Scientist: The target is a bacterial carrier domain-containing protein: MTAPSADILRNDVDEIIRRIRPDFKGEIKDADRLREDIGLDSLHAMELLSAVTEKYELDVDIEEVQEVKTVGDVVNFLTTTMG

The starting antibody Fv, numbered sequentially along each chain: VH: EVQLVESGGGLVQPDGSLRLSCAVSGYSINKIPPINWIRQTPGKGLEWVASVINAEFIDYNPSVKGRITISRDGSKNTFYLQMNSLRAEDTAVYYCAKLSIYEGKFYLDVWGQGTLVTVSS VL: DIQLTQSPSSLSASVGDRVTITCRASKSIIRSGNNALNWYQQKPGRAPKLLIYAASYLQSGVPSRFSGSGSGTHFTLTISSLQPEDFATYYCQQAFSEFFTFGQGTKVEIK

The two are predicted to dock like this:
């Protein structure tokens, strides 16, 4: 029932990104853009969203994620949606 | 039971415009599954045209980039393919298809019946 | 640009025959440990229908006489005992890249 903390959410998001992009090296930062900095393509983005919504049992509308561009945006979206 | 139904095909003059629709039933397009437009020309095989996940992740085949755009209307549960500056090579049956994911595996599991676009020469 | 080449382009076979169709990718299409190769069946005037995903996984509702195998760049679709309803064109498709490509198709005709 209660939403995980932002730190827990960030750790979960990092774990998912590293699973989707096992070749990605280096630190993942809040300001990293999913496409330009992490290098997610459209299939990676679908995997990320699917993994996140399954893990937290979320019912997400596409328009709720329209402005999600960075790792930090993902965590903020989760905090807001579950909070 | 997800179902997809295309409409809006027809005969169009070169350099003309046409808007195709993909009406969806069995799920809300406001949820997160990507839709893909695939076309099939007479005498040619299948060619992927475009997909959309959200505003950040929209992909177009380079062969149609700049002439085709995807959009959606959640209130009508419908995707659109706007086609401009049409050419003879755009003559095809156009399908919409649902992309699904399972354990990192991607596949097009539900297809509409297709709608024929004919660009007269 | 990942090119998929199917062979043969067409074949004729009798009911009960074992049929094998191949698809070769211009580069390895292993993505996250999965062979990103799907197979579709298309009958005249109809939309493609998914048969096999990720090289070897049978889609729900597809008869068990259909099977897929292969890895990396070389893939096969097998129909163990051809039935009259299997007259169709078969396409492979790669989902390694977000820019999906399809093979040119293999037409299977019943003698």
């Amino acid at each position: 029932m209660t939403a995980p903390s932002a730190d827990i959410l960030r750790n979960d998001v990092d774990e998912i990104i590293r699973r989707i992009r096992p070749d990605f090296k280096g630190e993942i930062k809040d300001a990293d853009r999913l496409r330009e900095d992490i290098g997610l393509d459209s299939l990676h983005a679908m995997e990320l969203l699917s993994a996140v919504t399954e893990k937290y049992e979320l019912d997400v509308d596409i328009e709720e994620v329209q402005e999600v561009k960075t790792v930090g945006d993902v965590v903020n979206f989760l905090t807001t949606t579950m909070g | 039971e997800v179902q997809l139904v295309e409409s809006g095909g027809g005969l169009v003059q070169p350099d003309g415009s046409l808007r195709l629709s993909c009406a969806v039933s069995g799920y809300s397009i406001n949820k997160i599954p990507p839709i893909n437009w695939i076309r099939q020309t007479p005498g040619k095989g299948l060619e992927w045209v475009a997909s959309v996940i959200n505003a950040e992740f929209i992909d177009y085949n380079p062969s149609v980039k700049g002439r085709i755009t995807i959009s959606r209307d959640g209130s009508k549960n419908t995707f659109y393919l706007q086609m401009n500056s049409l050419r003879a090579e755009d003559t095809a049956v156009y399908y919409c298809a649902k992309l699904s994911i399972y354990e990192g595996k991607f596949y097009l599991d539900v297809w509409g019946q297709g709608t024929l676009v004919t660009v007269s020469s | 640009d990942i090119q998929l080449t199917q062979s043969p382009s067409s074949l004729s076979a009798s009911v009960g025959d074992r049929v094998t169709i191949t698809c070769r990718a211009s580069k390895s299409i292993i993505r996250s440990g999965n062979n990103a190769l799907n197979w579709y069946q298309q009958k005249p005037g109809r939309a493609p229908k998914l048969l096999i995903y990720a090289a070897s996984y049978l889609q729900s509702g597809v008869p068990s006489r259909f099977s897929g195998s292969g890895s990396g760049t070389h893939f096969t679709l097998t129909i163990s005992s051809l039935q009259p309803e299997d007259f169709a064109t078969y396409y492979c498709q790669q989902a390694f890249s977000e820019f999906f490509t399809f093979g040119q198709g293999t037409k299977v005709e019943i003698k």

Colleague: Every structure and binding effect here is computed, not measured.

Scientist: Heavy K31 forms salt bridges with target D59 and D61, and heavy A55 grazes target Q66. Would I regret ordering heavy K31Y with A55F?

Colleague: Not really; predicted binding is about unchanged. Y31 lies against target D59 and V60, and F55 against Q66. Packing may offset the lost salt bridges. The starting design remains the reference.

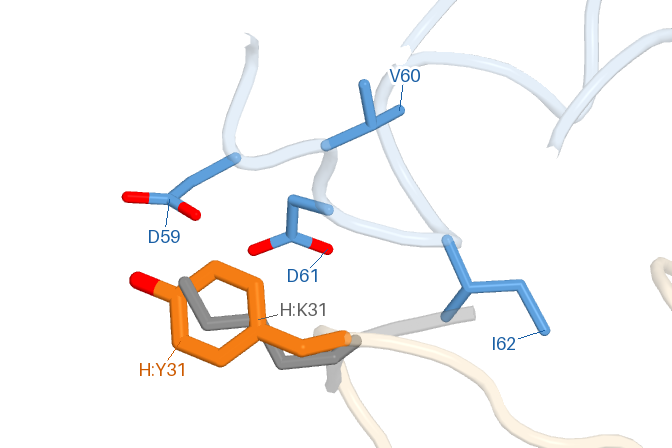
Heavy K31Y beside target D59, V60, D61 and I62, with the old side chain gray, the new orange and the target blue. The close-ups each come from a single predicted structure, whose polar contacts are dashed; the text goes by what most predictions agree on, which may be fewer bonds.

Scientist: Light E98 sits against target D41, a like charge. Does light E98D raise, lower or preserve binding?

Colleague: Raises it, in the prediction. D98 remains near target D41 but adds a salt bridge to R35, hydrogen bonds to S42 and packing on L43. The shorter acid seems to fit better, though heavy-chain contacts also grow. This becomes the reference.

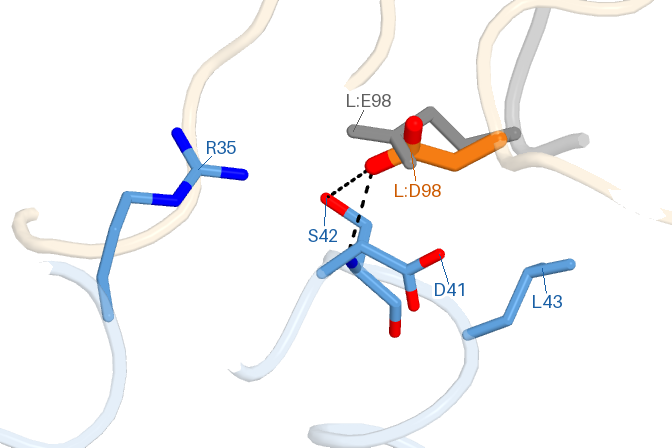
Light E98D with target R35, D41, S42 and L43.

Scientist: Heavy E56 rests on target R35 and K69, near E36. Is heavy E56W harmful or helpful?

Colleague: Harmful, by the modelling. W56 reaches target L34, A45 and the V68 backbone, but heavy N54 and A55 lose backbone hydrogen bonds to target V65 and Q66. An acid probably suits the basic neighbors better.

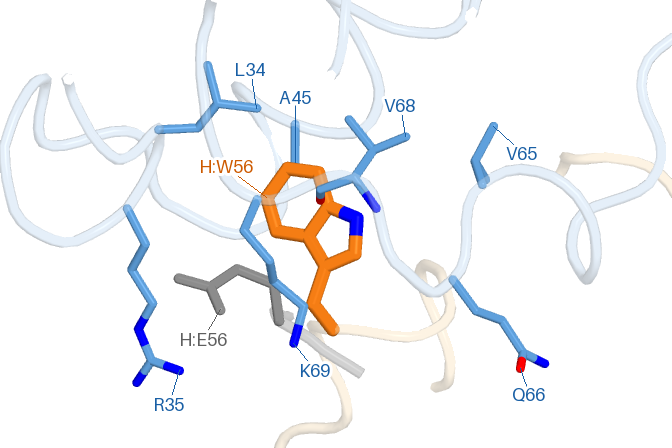
Heavy E56W with target L34, R35, A45, V68 and K69.

Scientist: Heavy F106 covers target L43, M46 and E47, and light D98 engages target R35 and D41 through L43. Is heavy F106L with light D98S worth it?

Colleague: Probably not; predicted binding falls sharply. L106 keeps only target L43, and S98 only D41. Lost aromatic packing, lost polar bonds or both could be responsible.

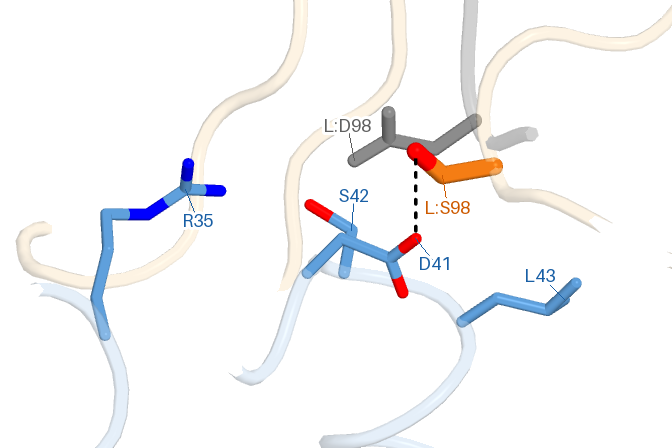
Light D98S with target R35, D41, S42 and L43.

Scientist: Heavy I29 and P33 only brush target I62 and M46, respectively. Does heavy I29R with P33W bind better or worse than the reference?

Colleague: Better, as predicted, so both carry forward. R29 pairs with target D59, and W33 finds no steady partner. Heavy R72 gains a salt bridge to target E63, while heavy K31 loses both of its own. The gain may reflect this rearrangement, and neither substitution can be credited alone.

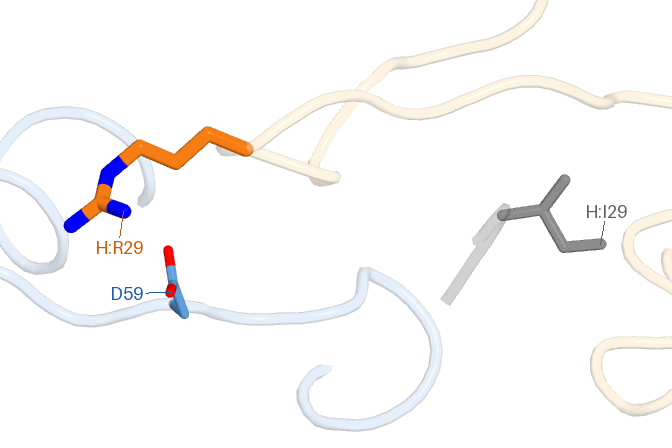
Heavy I29R near target D59, with the old binder laid onto the new pose.

Scientist: Heavy A55 hydrogen-bonds to target Q66, backbone to backbone, and heavy F57 contacts target L34, R35, L40, D41 and A45. Would I regret heavy A55D with F57K?

Colleague: Probably; predicted binding gets much worse. D55 hardly reaches target Q66, K57 puts positive charge beside R35, and heavy N54 loses its bonds to the target backbone. Losing the ring's broad packing is a plausible cause, though not isolated.

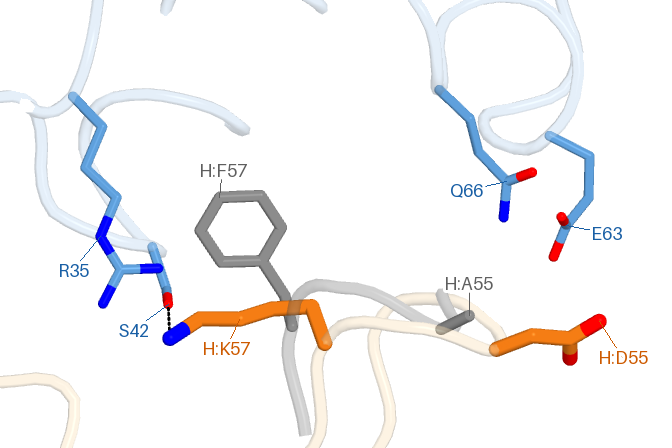
Heavy F57K and A55D with target R35, S42, E63 and Q66, the old binder laid onto the new pose.

Scientist: Heavy N54 bonds to the backbone of target V65 and V68, and heavy L99 contacts target M46. What do heavy N54K and L99I do to binding?

Colleague: They are predicted to lower it. I99 keeps target M46. K54 retains the V68 bond but only packs against V65, and heavy A55 loses its bond to target Q66. Asparagine's compact amide likely fits this backbone better.

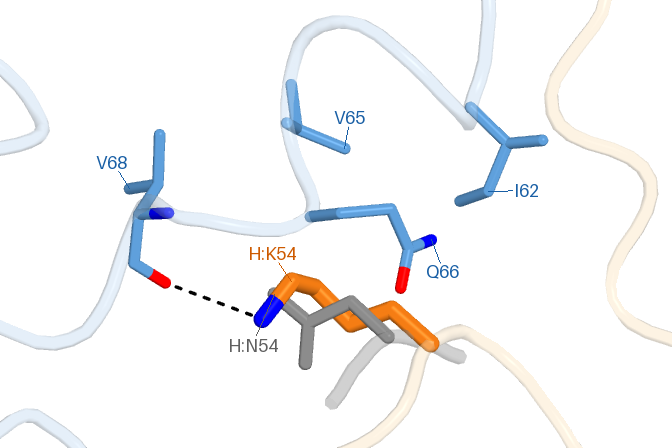
Heavy N54K with target I62, V65, Q66 and V68.

Scientist: Heavy R29 pairs with target D59, and heavy F106 covers target L43, M46 and E47. Is heavy R29Y with F106V harmful or helpful?

Colleague: Harmful, the prediction suggests. Y29 touches target D59 without a salt bridge, and V106 scarcely reaches L43. Both mutants that shrink F106 suffer, hinting that the ring matters.

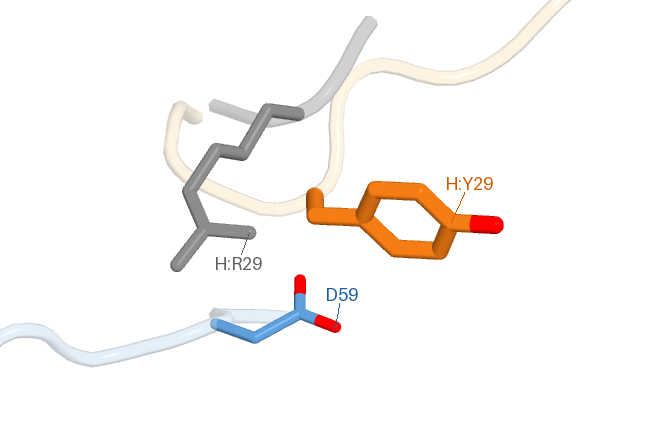
Heavy R29Y beside target D59.

Scientist: Heavy I101 lies on target M46 and E47, and light D98 bonds to target R35 and S42. I'm considering heavy I101E with light D98Y. Worth it?

Colleague: Not for binding; little change is expected. E101 hydrogen-bonds to target S50 but sits against the like-charged E47. Y98 just packs on S42. Apparently D98's bonds are dispensable here, or their loss is offset.

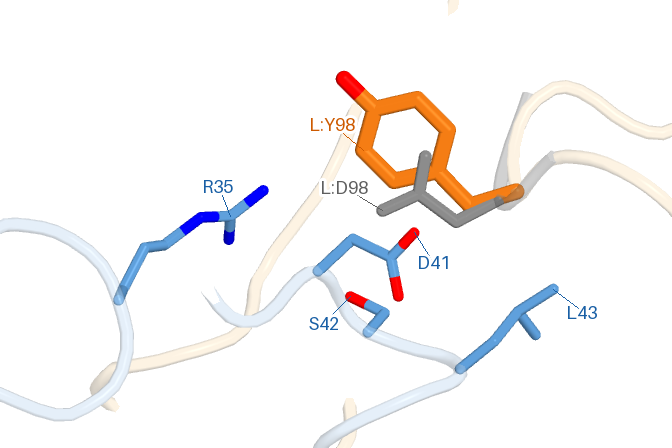
Light D98Y with target R35, D41, S42 and L43.

Scientist: Heavy L99 contacts target M46, which heavy S100 only skims. Does heavy L99V with S100I bind better or worse?

Colleague: Neither; modelled binding looks about equal. Both M46 contacts persist, so a smaller hydrophobic residue seems sufficient at 99. New salt bridges, heavy E56 to target R33 and light R31 to target E47, bring no evident gain.

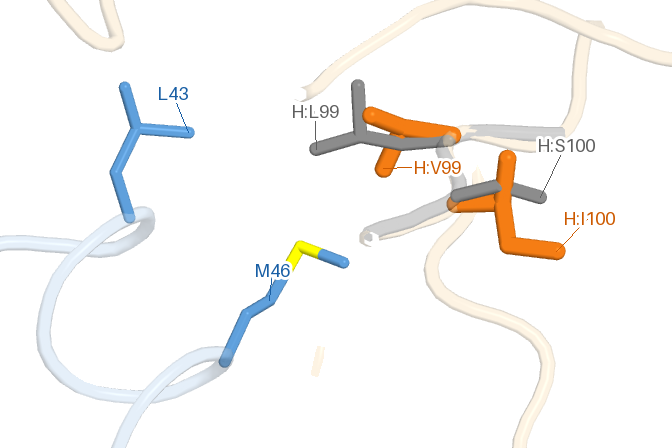
Heavy L99V and S100I with target L43 and M46.

Scientist: Heavy I101 touches target M46 and E47, and light S97 grazes target L43. Would I regret heavy I101V with light S97M?

Colleague: Not really; predicted binding holds. V101 keeps target M46 but loses E47, and M97 still only grazes L43. Neither position seems very demanding.

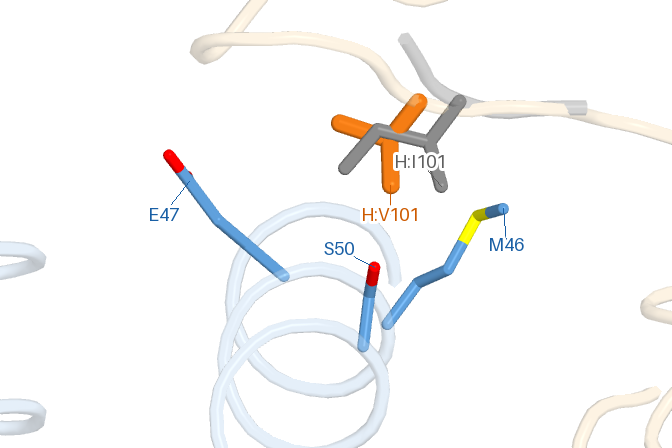
Heavy I101V with target M46, E47 and S50.

Scientist: Heavy R29 pairs with target D59, while heavy K31 touches target D61 and makes backbone bonds to V60 and I62. Does heavy R29Y with K31T raise, lower or preserve binding?

Colleague: Preserves it, computationally. Y29 has no steady contact, and T31 barely reaches target V60. The contacts don't explain this tolerance, but it points toward F106V as the trouble in the earlier R29Y mutant.

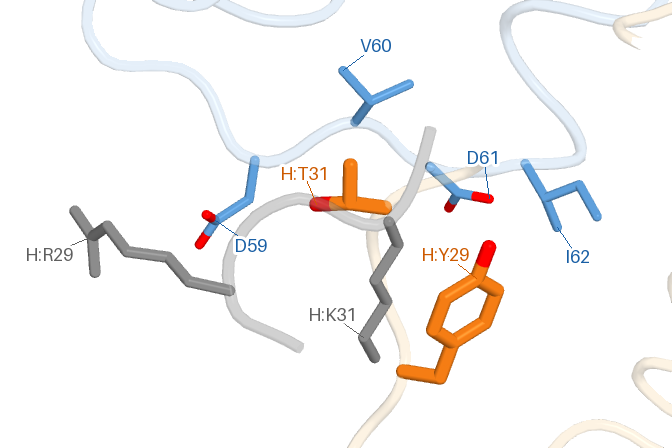
Heavy K31T and R29Y with target D59, V60, D61 and I62.

Scientist: Heavy S100 skims target M46, and light D98 bonds to target R35 and S42. Is heavy S100R with light D98S harmful or helpful?

Colleague: Neither, by the prediction. R100 has no steady partner, S98 rests on target L43, and light R31 gains a salt bridge to target E47. This suggests F106L drove the earlier drop, although the reference has since changed.

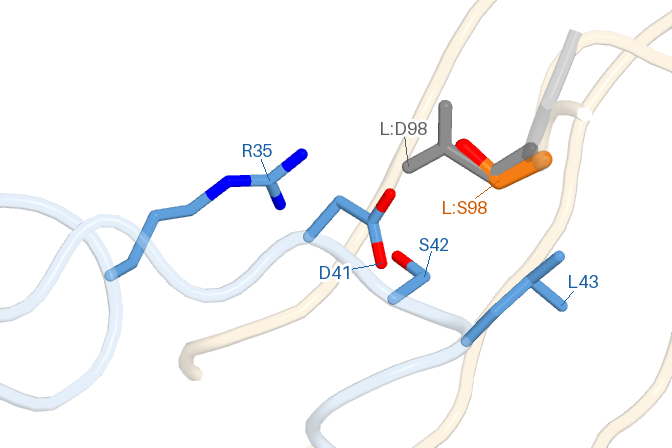
Light D98S with target R35, D41, S42 and L43.

Scientist: Heavy E56 lies against target R35 and K69, with heavy S100 again just brushing target M46. Is heavy E56R with S100L worth trying?

Colleague: Probably not; a large loss of binding is predicted. R56 meets target K69, positive against positive, and L100 makes no steady contact. Since other mutants tolerate changes at 100, the charge reversal is the likelier cause.

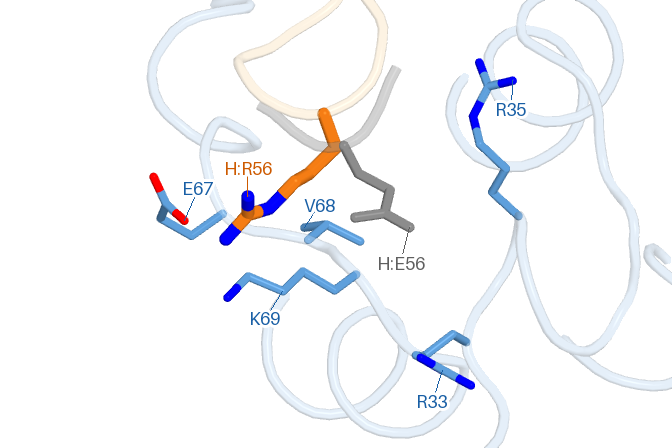
Heavy E56R with target R33, R35, E67, V68 and K69.

Scientist: Heavy I53 contacts target S42 and M46, and heavy G104 barely meets target E47. Does heavy I53L with G104R bind better or worse?

Colleague: Better, in the model, making this the reference. L53 packs on target A45 and M46, R104 forms a salt bridge with E47, and heavy K31 regains its bridge to target D59. Hydrophobic fit and charge pairing could both contribute.

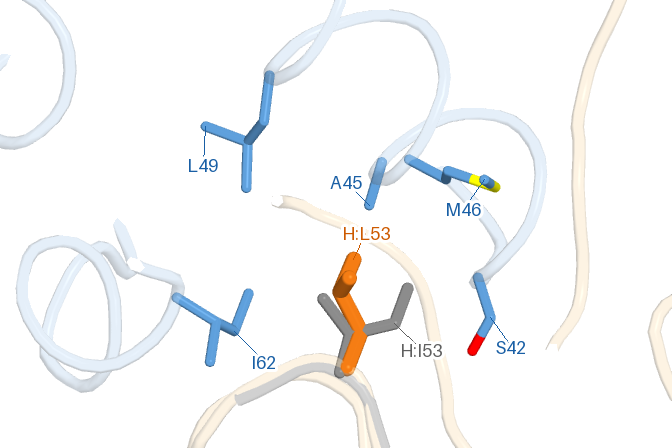
Heavy I53L with target S42, A45, M46, L49 and I62.

Scientist: Heavy S51 lightly touches target S42. Would I regret heavy S51G?

Colleague: Not really; expected binding stays about level. G51 has no steady target contact, so the serine probably contributes little.

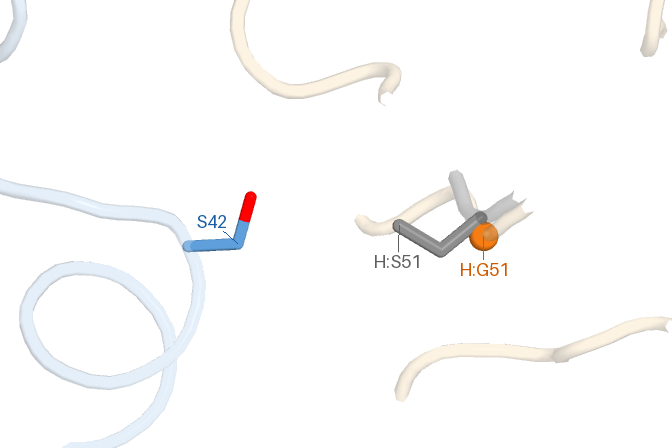
Heavy S51G near target S42.

Scientist: Heavy L53 sits on target A45 and M46, and heavy L99 on M46. Does heavy L53F with L99T raise, lower or preserve binding?

Colleague: It is predicted to preserve it. F53 adds target L49 and heavy W33 reaches target M46, but T99 only grazes L43 and M46, and heavy K31 loses its salt bridge. Gains and losses may cancel.

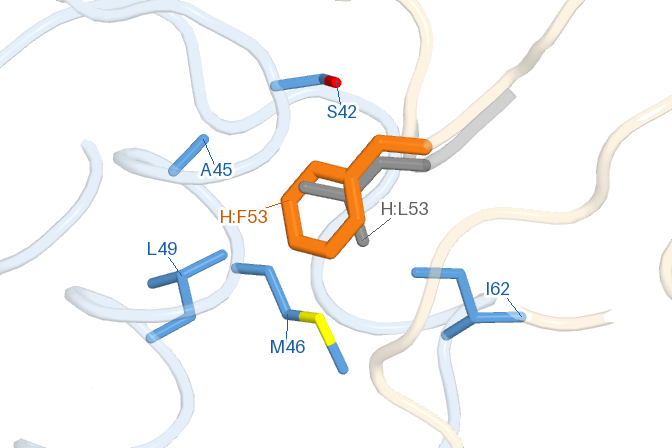
Heavy L53F with target S42, A45, M46, L49 and I62.

Scientist: Which design comes out best?

Colleague: The one carrying light E98D and heavy I29R, P33W, I53L and G104R. It has a confidently modelled interface and far better predicted binding than the start: VH: EVQLVESGGGLVQPDGSLRLSCAVSGYSRNKIWPINWIRQTPGKGLEWVASVLNAEFIDYNPSVKGRITISRDGSKNTFYLQMNSLRAEDTAVYYCAKLSIYERKFYLDVWGQGTLVTVSS VL: DIQLTQSPSSLSASVGDRVTITCRASKSIIRSGNNALNWYQQKPGRAPKLLIYAASYLQSGVPSRFSGSGSGTHFTLTISSLQPEDFATYYCQQAFSDFFTFGQGTKVEIK

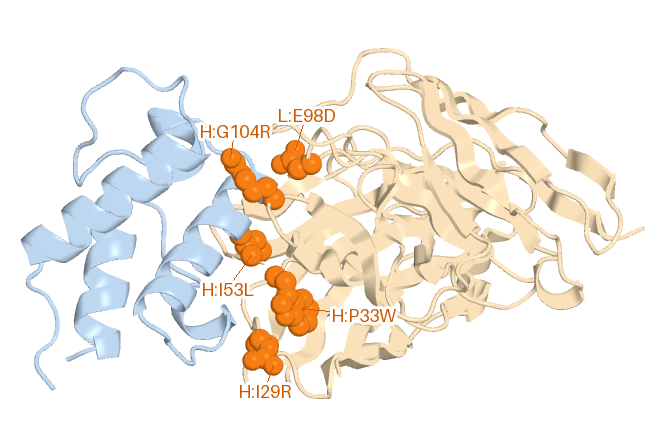
The final complex, target pale blue and binder pale orange, with side chains that differ from the start as orange spheres.

Scientist: So what does this target want from a binder?

Colleague: The predictions favor hydrophobic cover for target L43, A45, M46 and L49, supplied by heavy I32, P34, L53, L99, I101 and F106, and light F100. Aromatic rings look most valuable at heavy 106 and at heavy 57, which spans target L34, L40 and A45. They also favor heavy N54 and A55 bonding to the target backbone at V65, Q66 and V68.

Around that core, they favor complementary charges: an acid at heavy 56 by target R35 and K69, and basic residues at heavy 72, heavy 104 and light 31 facing target E63, E47 and D41. Aspartate beats glutamate at light 98, though other residues are tolerated in later mutants. Heavy 29, 31, 51 and 100 look permissive. The predictions argue against shrinking heavy F106, putting bulky or long residues at heavy 54 and 56, and bringing positive charge at heavy 56 or 57 toward the target's basic patch.